# Mutating a minibinder against a universal stress protein

A helical arginine stood out among the many hydrophobic side chains at the target site, on a universal stress protein from Thermodesulfobacteriales. All structures and effects below came from comparing computed predictions, and none was measured.

Target sequence: MGYKHILIPIDGSEVSFKAVERAIDLAKQYNAKITILYVIPKGGEFIDLFNLKSVRQAFEEEAHKYFEKARNITKAQNISAGFRLAEGKPWEKIIETVKNLHCDLIVMGSHGRGRIEKFLIGSCTKRVLSEAPCPVLVVKE

Starting binder, 92 residues: MERRFRHGDLEIKLSAYNDEKTGNSRLTIEIYSRELGESVYELYLPRLISESDFERFYRELIEVLNRLPRSASPDEKERAIVFFALDFARRE

Computed backbone of the complex, before any changes:
Amino acid sequence: MGYKHILIPIDGSEVSFKAVERAIDLAKQYNAKITILYVIPKGGEFIDLFNLKSVRQAFEEEAHKYFEKARNITKAQNISAGFRLAEGKPWEKIIETVKNLHCDLIVMGSHGRGRIEKFLIGSCTKRVLSEAPCPVLVVKE
Amino acid sequence: MERRFRHGDLEIKLSAYNDEKTGNSRLTIEIYSRELGESVYELYLPRLISESDFERFYRELIEVLNRLPRSASPDEKERAIVFFALDFARRE
Repeated sequence: MGYKHILIPIDGSEVSFKAVERAIDLAKQYNAKITILYVIPKGGEFIDLFNLKSVRQAFEEEAHKYFEKARNITKAQNISAGFRLAEGKPWEKIIETVKNLHCDLIVMGSHGRGRIEKFLIGSCTKRVLSEAPCPVLVVKE
Repeated sequence: MERRFRHGDLEIKLSAYNDEKTGNSRLTIEIYSRELGESVYELYLPRLISESDFERFYRELIEVLNRLPRSASPDEKERAIVFFALDFARRE
């Protein structure tokens, strides 16, 4: 009858955690599962840096920190959430995860960690919007 | 496509834009109230929205708002609008 599984990509930005909070409201309404996804960037502009073990460890530590923050938000609302860590191009992994988990809604921020003005759509978000097999709710600040 | 209306202290603008090249659409909901200020919701769909479906969404949203208690706060009305838009996105 309603949405059953919501995917929330995060990247550490404030708007990505606002997307988590919005998705919790929706999950309560629809009794939906939520999955929070963090993608460690790999390939493209990060390929040489990611091959360094110290750099990879830093990204993994950031992932843990962001998942802990998201977990605190979900615990405060008594909502159980799945957490997924992926490596690669963020937009590709978001689409892949949606398809593999059969998510029927994506809730994501309008921009990522980069210095993008709050009313502009980021490049990752633009690519997700063009490829998603399900509705995408874009959260703005 | 665009529709505007008022409901109590809320001013609401609904718009839909079809990208025929990608087959995708965007449903935009702008809500203004003195209490909450302006809220903008963008819902992207992997399909086009017909003019008749958009008109039905508009008419049915007004009915949803009219069924709310007169004591409903602007925040409660805003949540109802967003939930109805997501139900529309799922059905259409």

The binder's fourth strand paired with target V136 and V138, while its second helix lay against target Y3, L26, Q29 and Y30. Each mutant was compared with the reference, the best design up to that point. All mutations were in the binder.

## E42D+Y44F+R90Q

E42D+Y44F+R90Q yielded a binder predicted to grip the target about as firmly as the start, which remained the reference. On the strand, the shorter D42 kept the salt bridge to target K140, and F44 still met target L129 and V138 without a hydroxyl. Helical Q90 retained a hydrogen bond to target G2 but lost the one to M1.

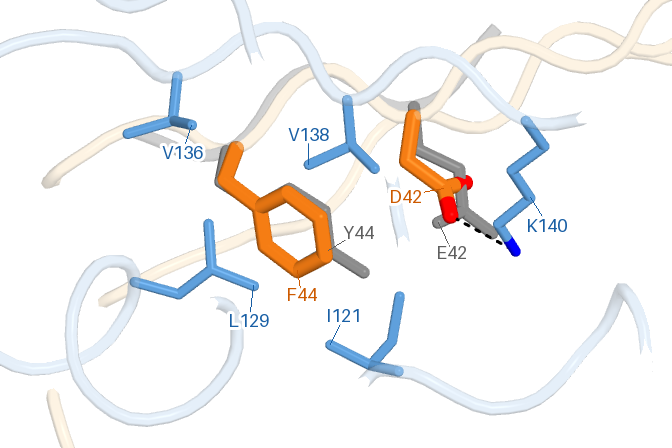
Y44F and E42D near target L129, V138 and K140, with old side chains gray, new ones orange and target residues blue. In every panel, a dashed line is a polar contact in that particular model; the text counts only contacts that most of the models share.

## L43F+D87S

Engineered into the reference, L43F+D87S greatly loosened predicted binding. Strand residue L43 had rested against target L137, and helical D87 had hydrogen-bonded to target Y30. The mutant could not be placed reliably, and the two effects could not be separated.

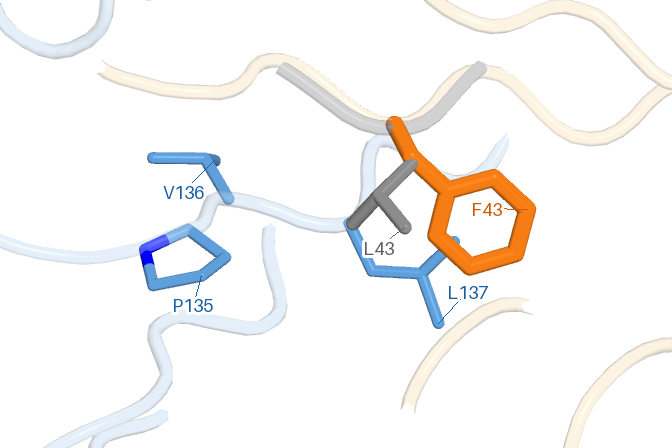
L43F beside target P135, V136 and L137.

## L86F+R90W

Modelled binding after L86F+R90W deteriorated sharply. On the binder helix, L86 had nestled among target Y3, L26 and L105, while R90 had bonded to the backbone of target M1 and G2. The bulky rings may have crowded this corner, but no dependable arrangement emerged to show it.

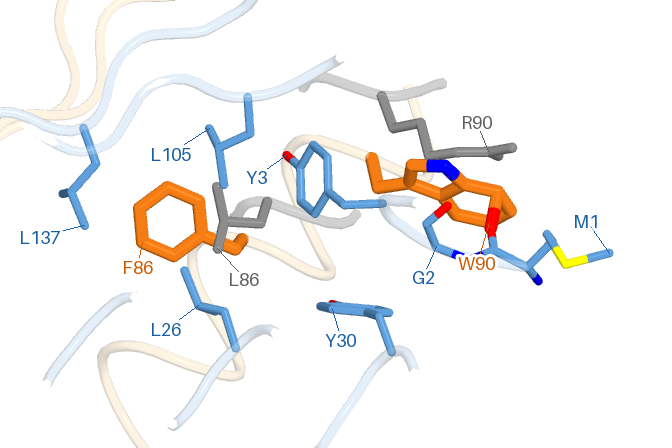
L86F and R90W amid target M1, G2, Y3, L26 and L105.

## L43E

For L43E, the prediction was much weaker binding. Leucine had covered target L137, and with glutamate the binder's position became uncertain. Burying a carboxylate against a hydrophobic surface strips it of water without compensation, a likely cause here.

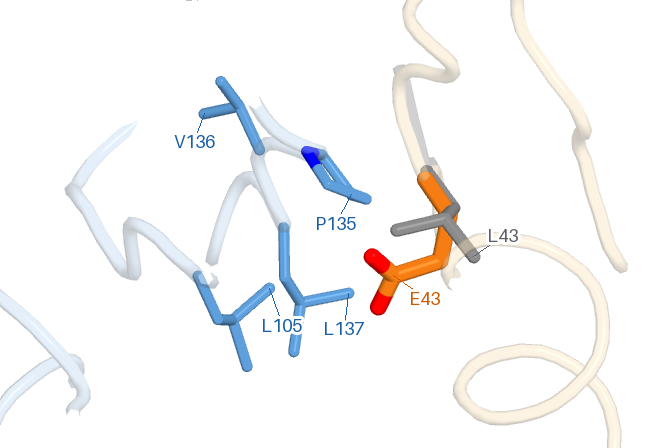
L43E, laid onto the earlier design's pose, near target L105, P135 and L137.

## L45F

L45F yielded a binder expected to grip less firmly than the reference. Strand residue L45 had leaned on target P135. A rigid ring may have fitted poorly there, although the mutant's placement was too uncertain to tell.

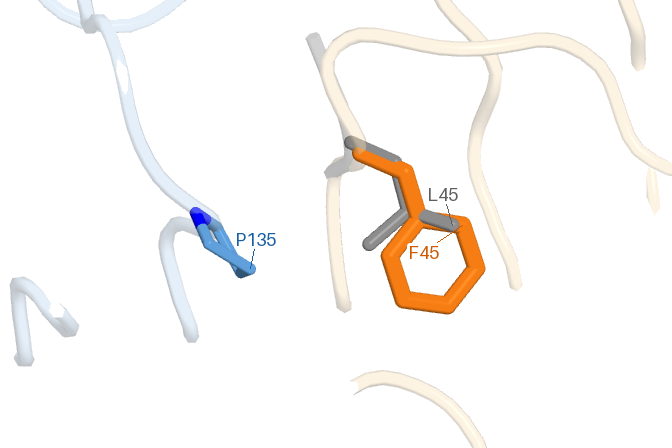
L45F next to target P135.

## L86F

Introduced alone, L86F severely loosened predicted binding, so the earlier loss had not required R90W. No trustworthy complex emerged. The space between target Y3, L26 and L105 apparently suited a branched leucine better than a broad ring, though both are hydrophobic.

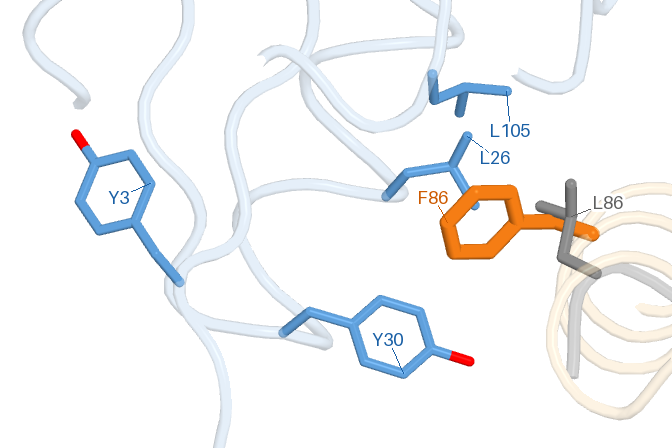
L86F among target Y3, L26, Y30 and L105.

## Y41S

Computed binding after Y41S improved, and this mutant became the reference. The strand tyrosine had lain against target R22 and hydrogen-bonded to it, whereas serine hardly reached it. Binder L45 also lost contact with target P135, and binder R79 no longer sat near R22. Relief of that repulsion between positive charges may have outweighed the lost contacts.

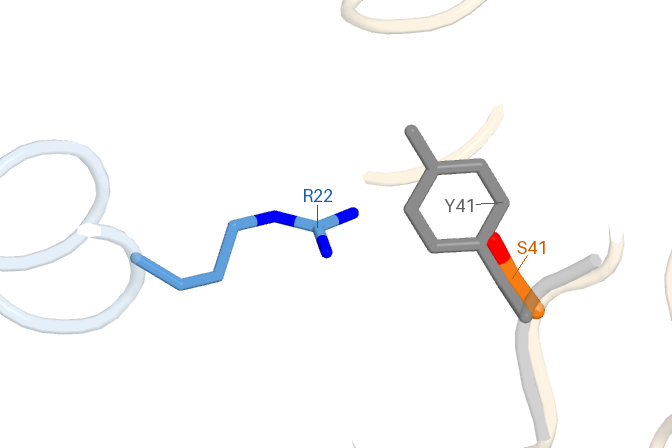
Y41S beside target R22.

## E42Q+A89S

For E42Q+A89S, the prediction was reduced binding. Neutral Q42 kept the backbone pairing with target V138 but gave up the salt bridge to target K140. Helical A89 had touched target P135, whereas the more polar serine only grazed target Y3. Either loss could have mattered.

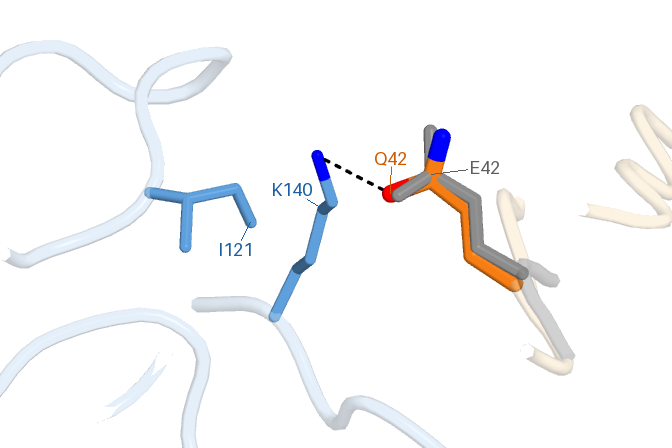
E42Q near target I121 and K140.

## A89P+R90M

A89P+R90M gave a binder predicted to hold the target less firmly. P89 lost alanine's contact with target P135, and M90 stayed against target Y3 without the former backbone hydrogen bond. Proline lacks an amide hydrogen and may have distorted the end of the binder helix.

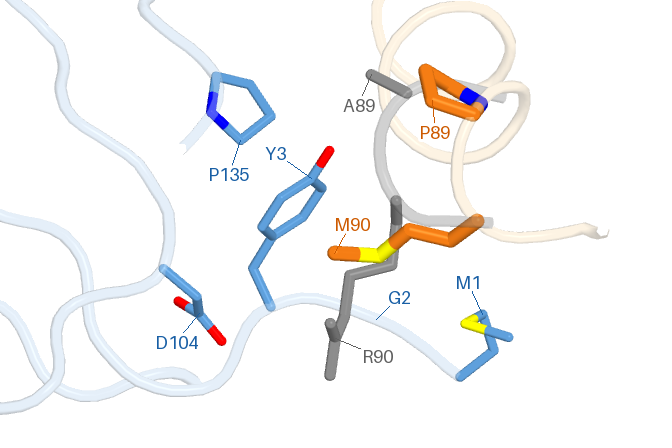
A89P and R90M near target Y3, D104 and P135.

## R26K+D75S+V82L

Built into the reference, R26K+D75S+V82L greatly tightened predicted binding, and all three mutations were carried forward. Binder positions 26, on the third strand, and 75, on the helix, made no lasting target contact before or after. Helical V82 had brushed target R22; the longer leucine also lightly reached target L26 and L137, and binder F83 settled against target Y30. Better filling of this hydrophobic patch was a plausible explanation, but V82L was never tested alone.

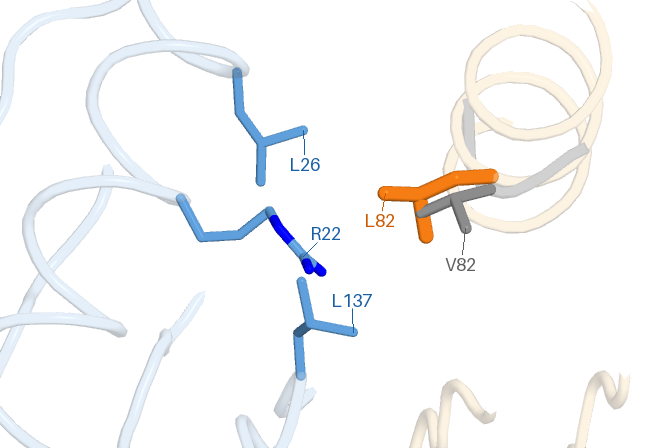
V82L facing target R22, L26 and L137.

## E42L

Predicted binding after E42L remained comparable, so the reference kept E42. Leucine preserved the strand pairing and lay against target V138 and K140, perhaps offsetting the lost salt bridge. That bridge thus looked dispensable, which cast some suspicion on A89S in the earlier E42Q+A89S mutant.

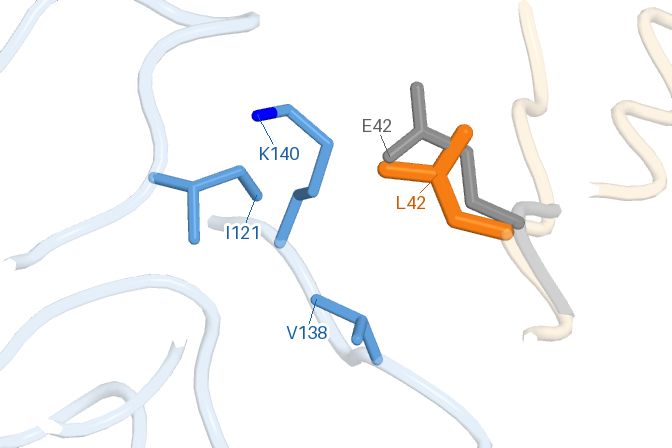
E42L near target I121, V138 and K140.

## N24Y+L43F

The computed verdict on N24Y+L43F was a large reduction in binding. On the third strand, N24 had hydrogen-bonded to the backbone of target L129 and S130; tyrosine instead leaned on S130 and bonded to the backbone of target A132. F43 still met target L137. These contacts did not clearly explain the loss, though both mutants containing L43F had now fared badly.

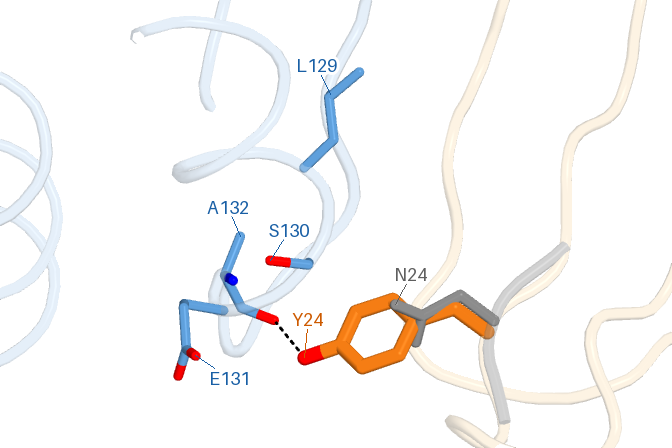
N24Y alongside target L129, S130, E131 and A132.

## L43V+R90K

L43V+R90K yielded a binder modelled to grip about as firmly as the reference, and was not retained. The smaller V43 only skimmed target P135, V136 and L137. K90 traded a hydrogen bond to target M1 for a salt bridge to target D104. Valine seemed tolerable, unless that new bridge masked a cost.

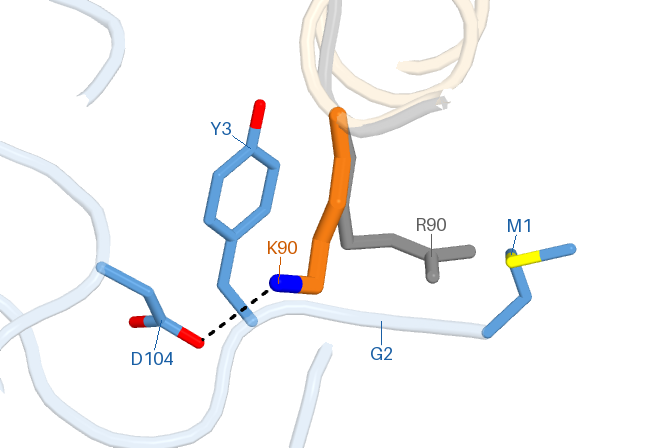
R90K near target M1, G2, Y3 and D104.

## L82E

Placed in the reference, L82E drastically loosened predicted binding. Glutamate formed a salt bridge with target R22, but the light contacts with target L26 and L137 disappeared, as did the bridge from binder R79 to target D25. The new ion pair probably could not pay for putting a charge beside hydrophobic residues.

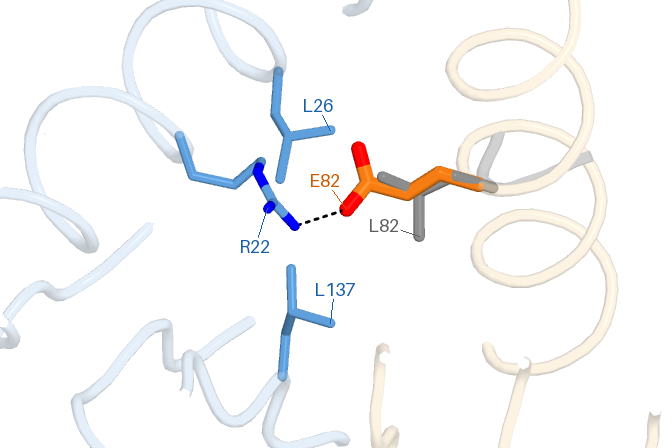
L82E facing target R22, L26 and L137.

## R90A

Modelled binding after R90A stayed comparable, and the reference stood. Alanine lost touch with target M1 and G2 but kept both its contact and its backbone hydrogen bond with target Y3. The long arginine side chain apparently added little.

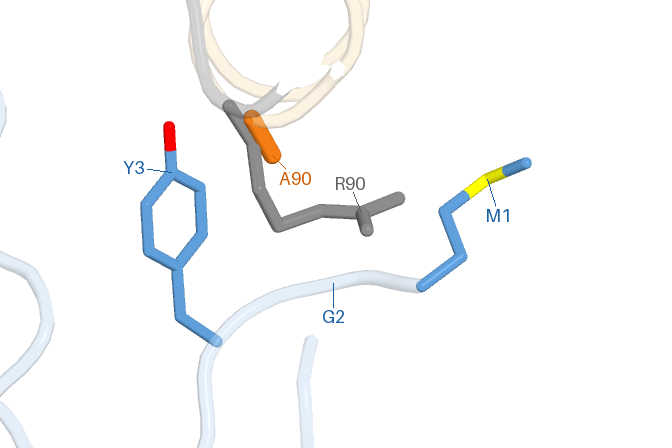
R90A beside target M1, G2 and Y3.

## R90M

For R90M, the prediction was essentially unchanged binding, and R90 was kept. Methionine lay along target G2 and Y3 without arginine's hydrogen bonds. This pointed to proline as the liability in A89P+R90M, although the reference had since changed.

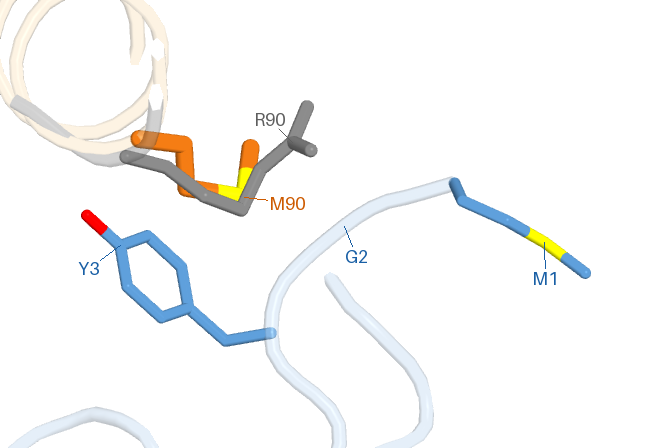
R90M beside target M1, G2 and Y3.

## L43E+Y44F

L43E+Y44F produced a binder expected to grip far less firmly. L43 had covered target L137, and Y44 had met target L129 and V138, but the mutant had no reliable docking position. Glutamate was the likelier cause, given its earlier effect alone.

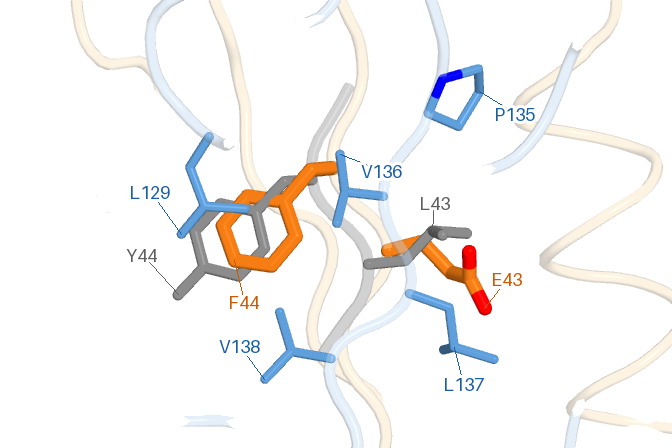
L43E and Y44F, laid onto the earlier design's pose, near target L129, L137 and V138.

## F83N+R90K

Engineered into the reference, F83N+R90K preserved predicted binding and was not adopted. Helical F83 had spread over target L26, Q29 and Y30; asparagine instead hydrogen-bonded to Q29 and kept the backbone bond to Y30. K90 again paired with target D104. Polar contacts may have made up for the missing ring.

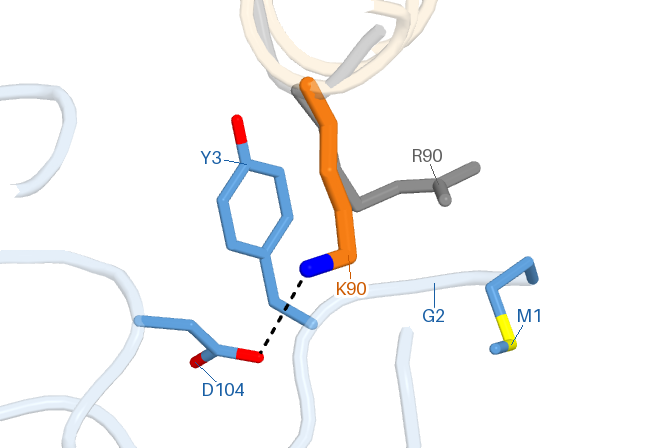
R90K with target M1, G2, Y3 and D104.

## S41E+F83I

Predicted binding after S41E+F83I improved, making this mutant the reference. S41 had made no persistent contact, whereas glutamate reached from the strand to form a salt bridge with target R22. I83 let go of target L26 but stayed against Q29 and Y30. Charge pairing was a reasonable explanation, though neither mutation was isolated.

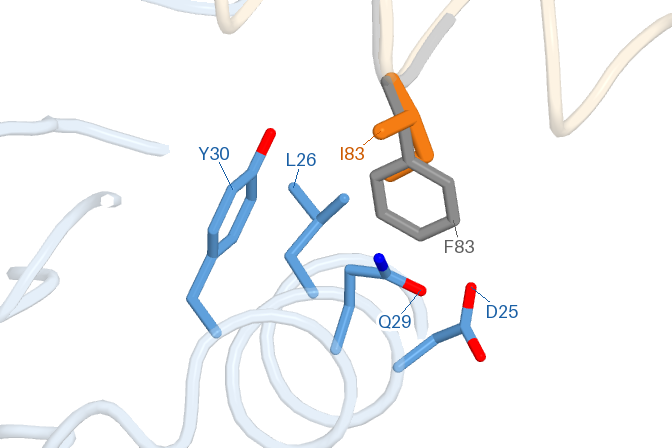
F83I near target D25, L26, Q29 and Y30.

## The resulting design and the target's preferences

The best design carried R26K+Y41E+D75S+V82L+F83I relative to the start. It was predicted to bind far better, with a confidently modelled interface.

Final sequence: MERRFRHGDLEIKLSAYNDEKTGNSKLTIEIYSRELGESVEELYLPRLISESDFERFYRELIEVLNRLPRSASPSEKERAILIFALDFARRE

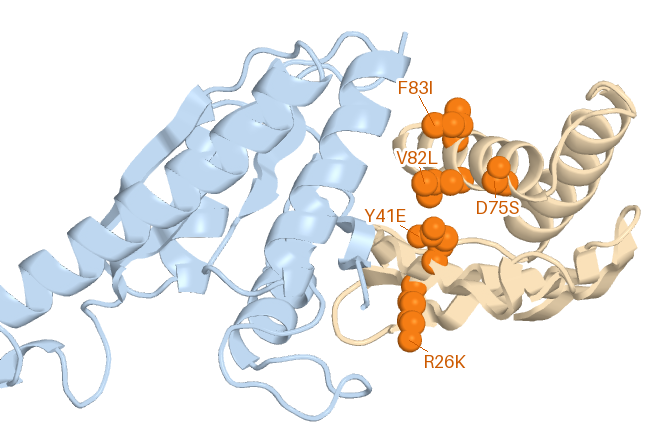
The whole final complex, with the target pale blue, the binder pale orange and side chains that differ from the start as orange spheres.

The predictions favored a binder strand paired through positions 42 and 44 with target V138 and V136, supported by aliphatic side chains. Leucine suited binder position 43, against target L137, and position 86, among target Y3, L26 and L105; it probably also helped at 82. Glutamate at 43 or 82 and phenylalanine at 45 or 86 were changes to avoid, as was, most likely, phenylalanine at 43. Alanine looked safest at 89, against target P135.

Near target R22, the predictions preferred serine to tyrosine at binder position 41, and favored glutamate there when combined with I83. Binder positions 42, 83 and 90 accepted varied side chains. Overall, the predictions favored closely fitting aliphatic residues at the center of the interface, with charges kept to its rim.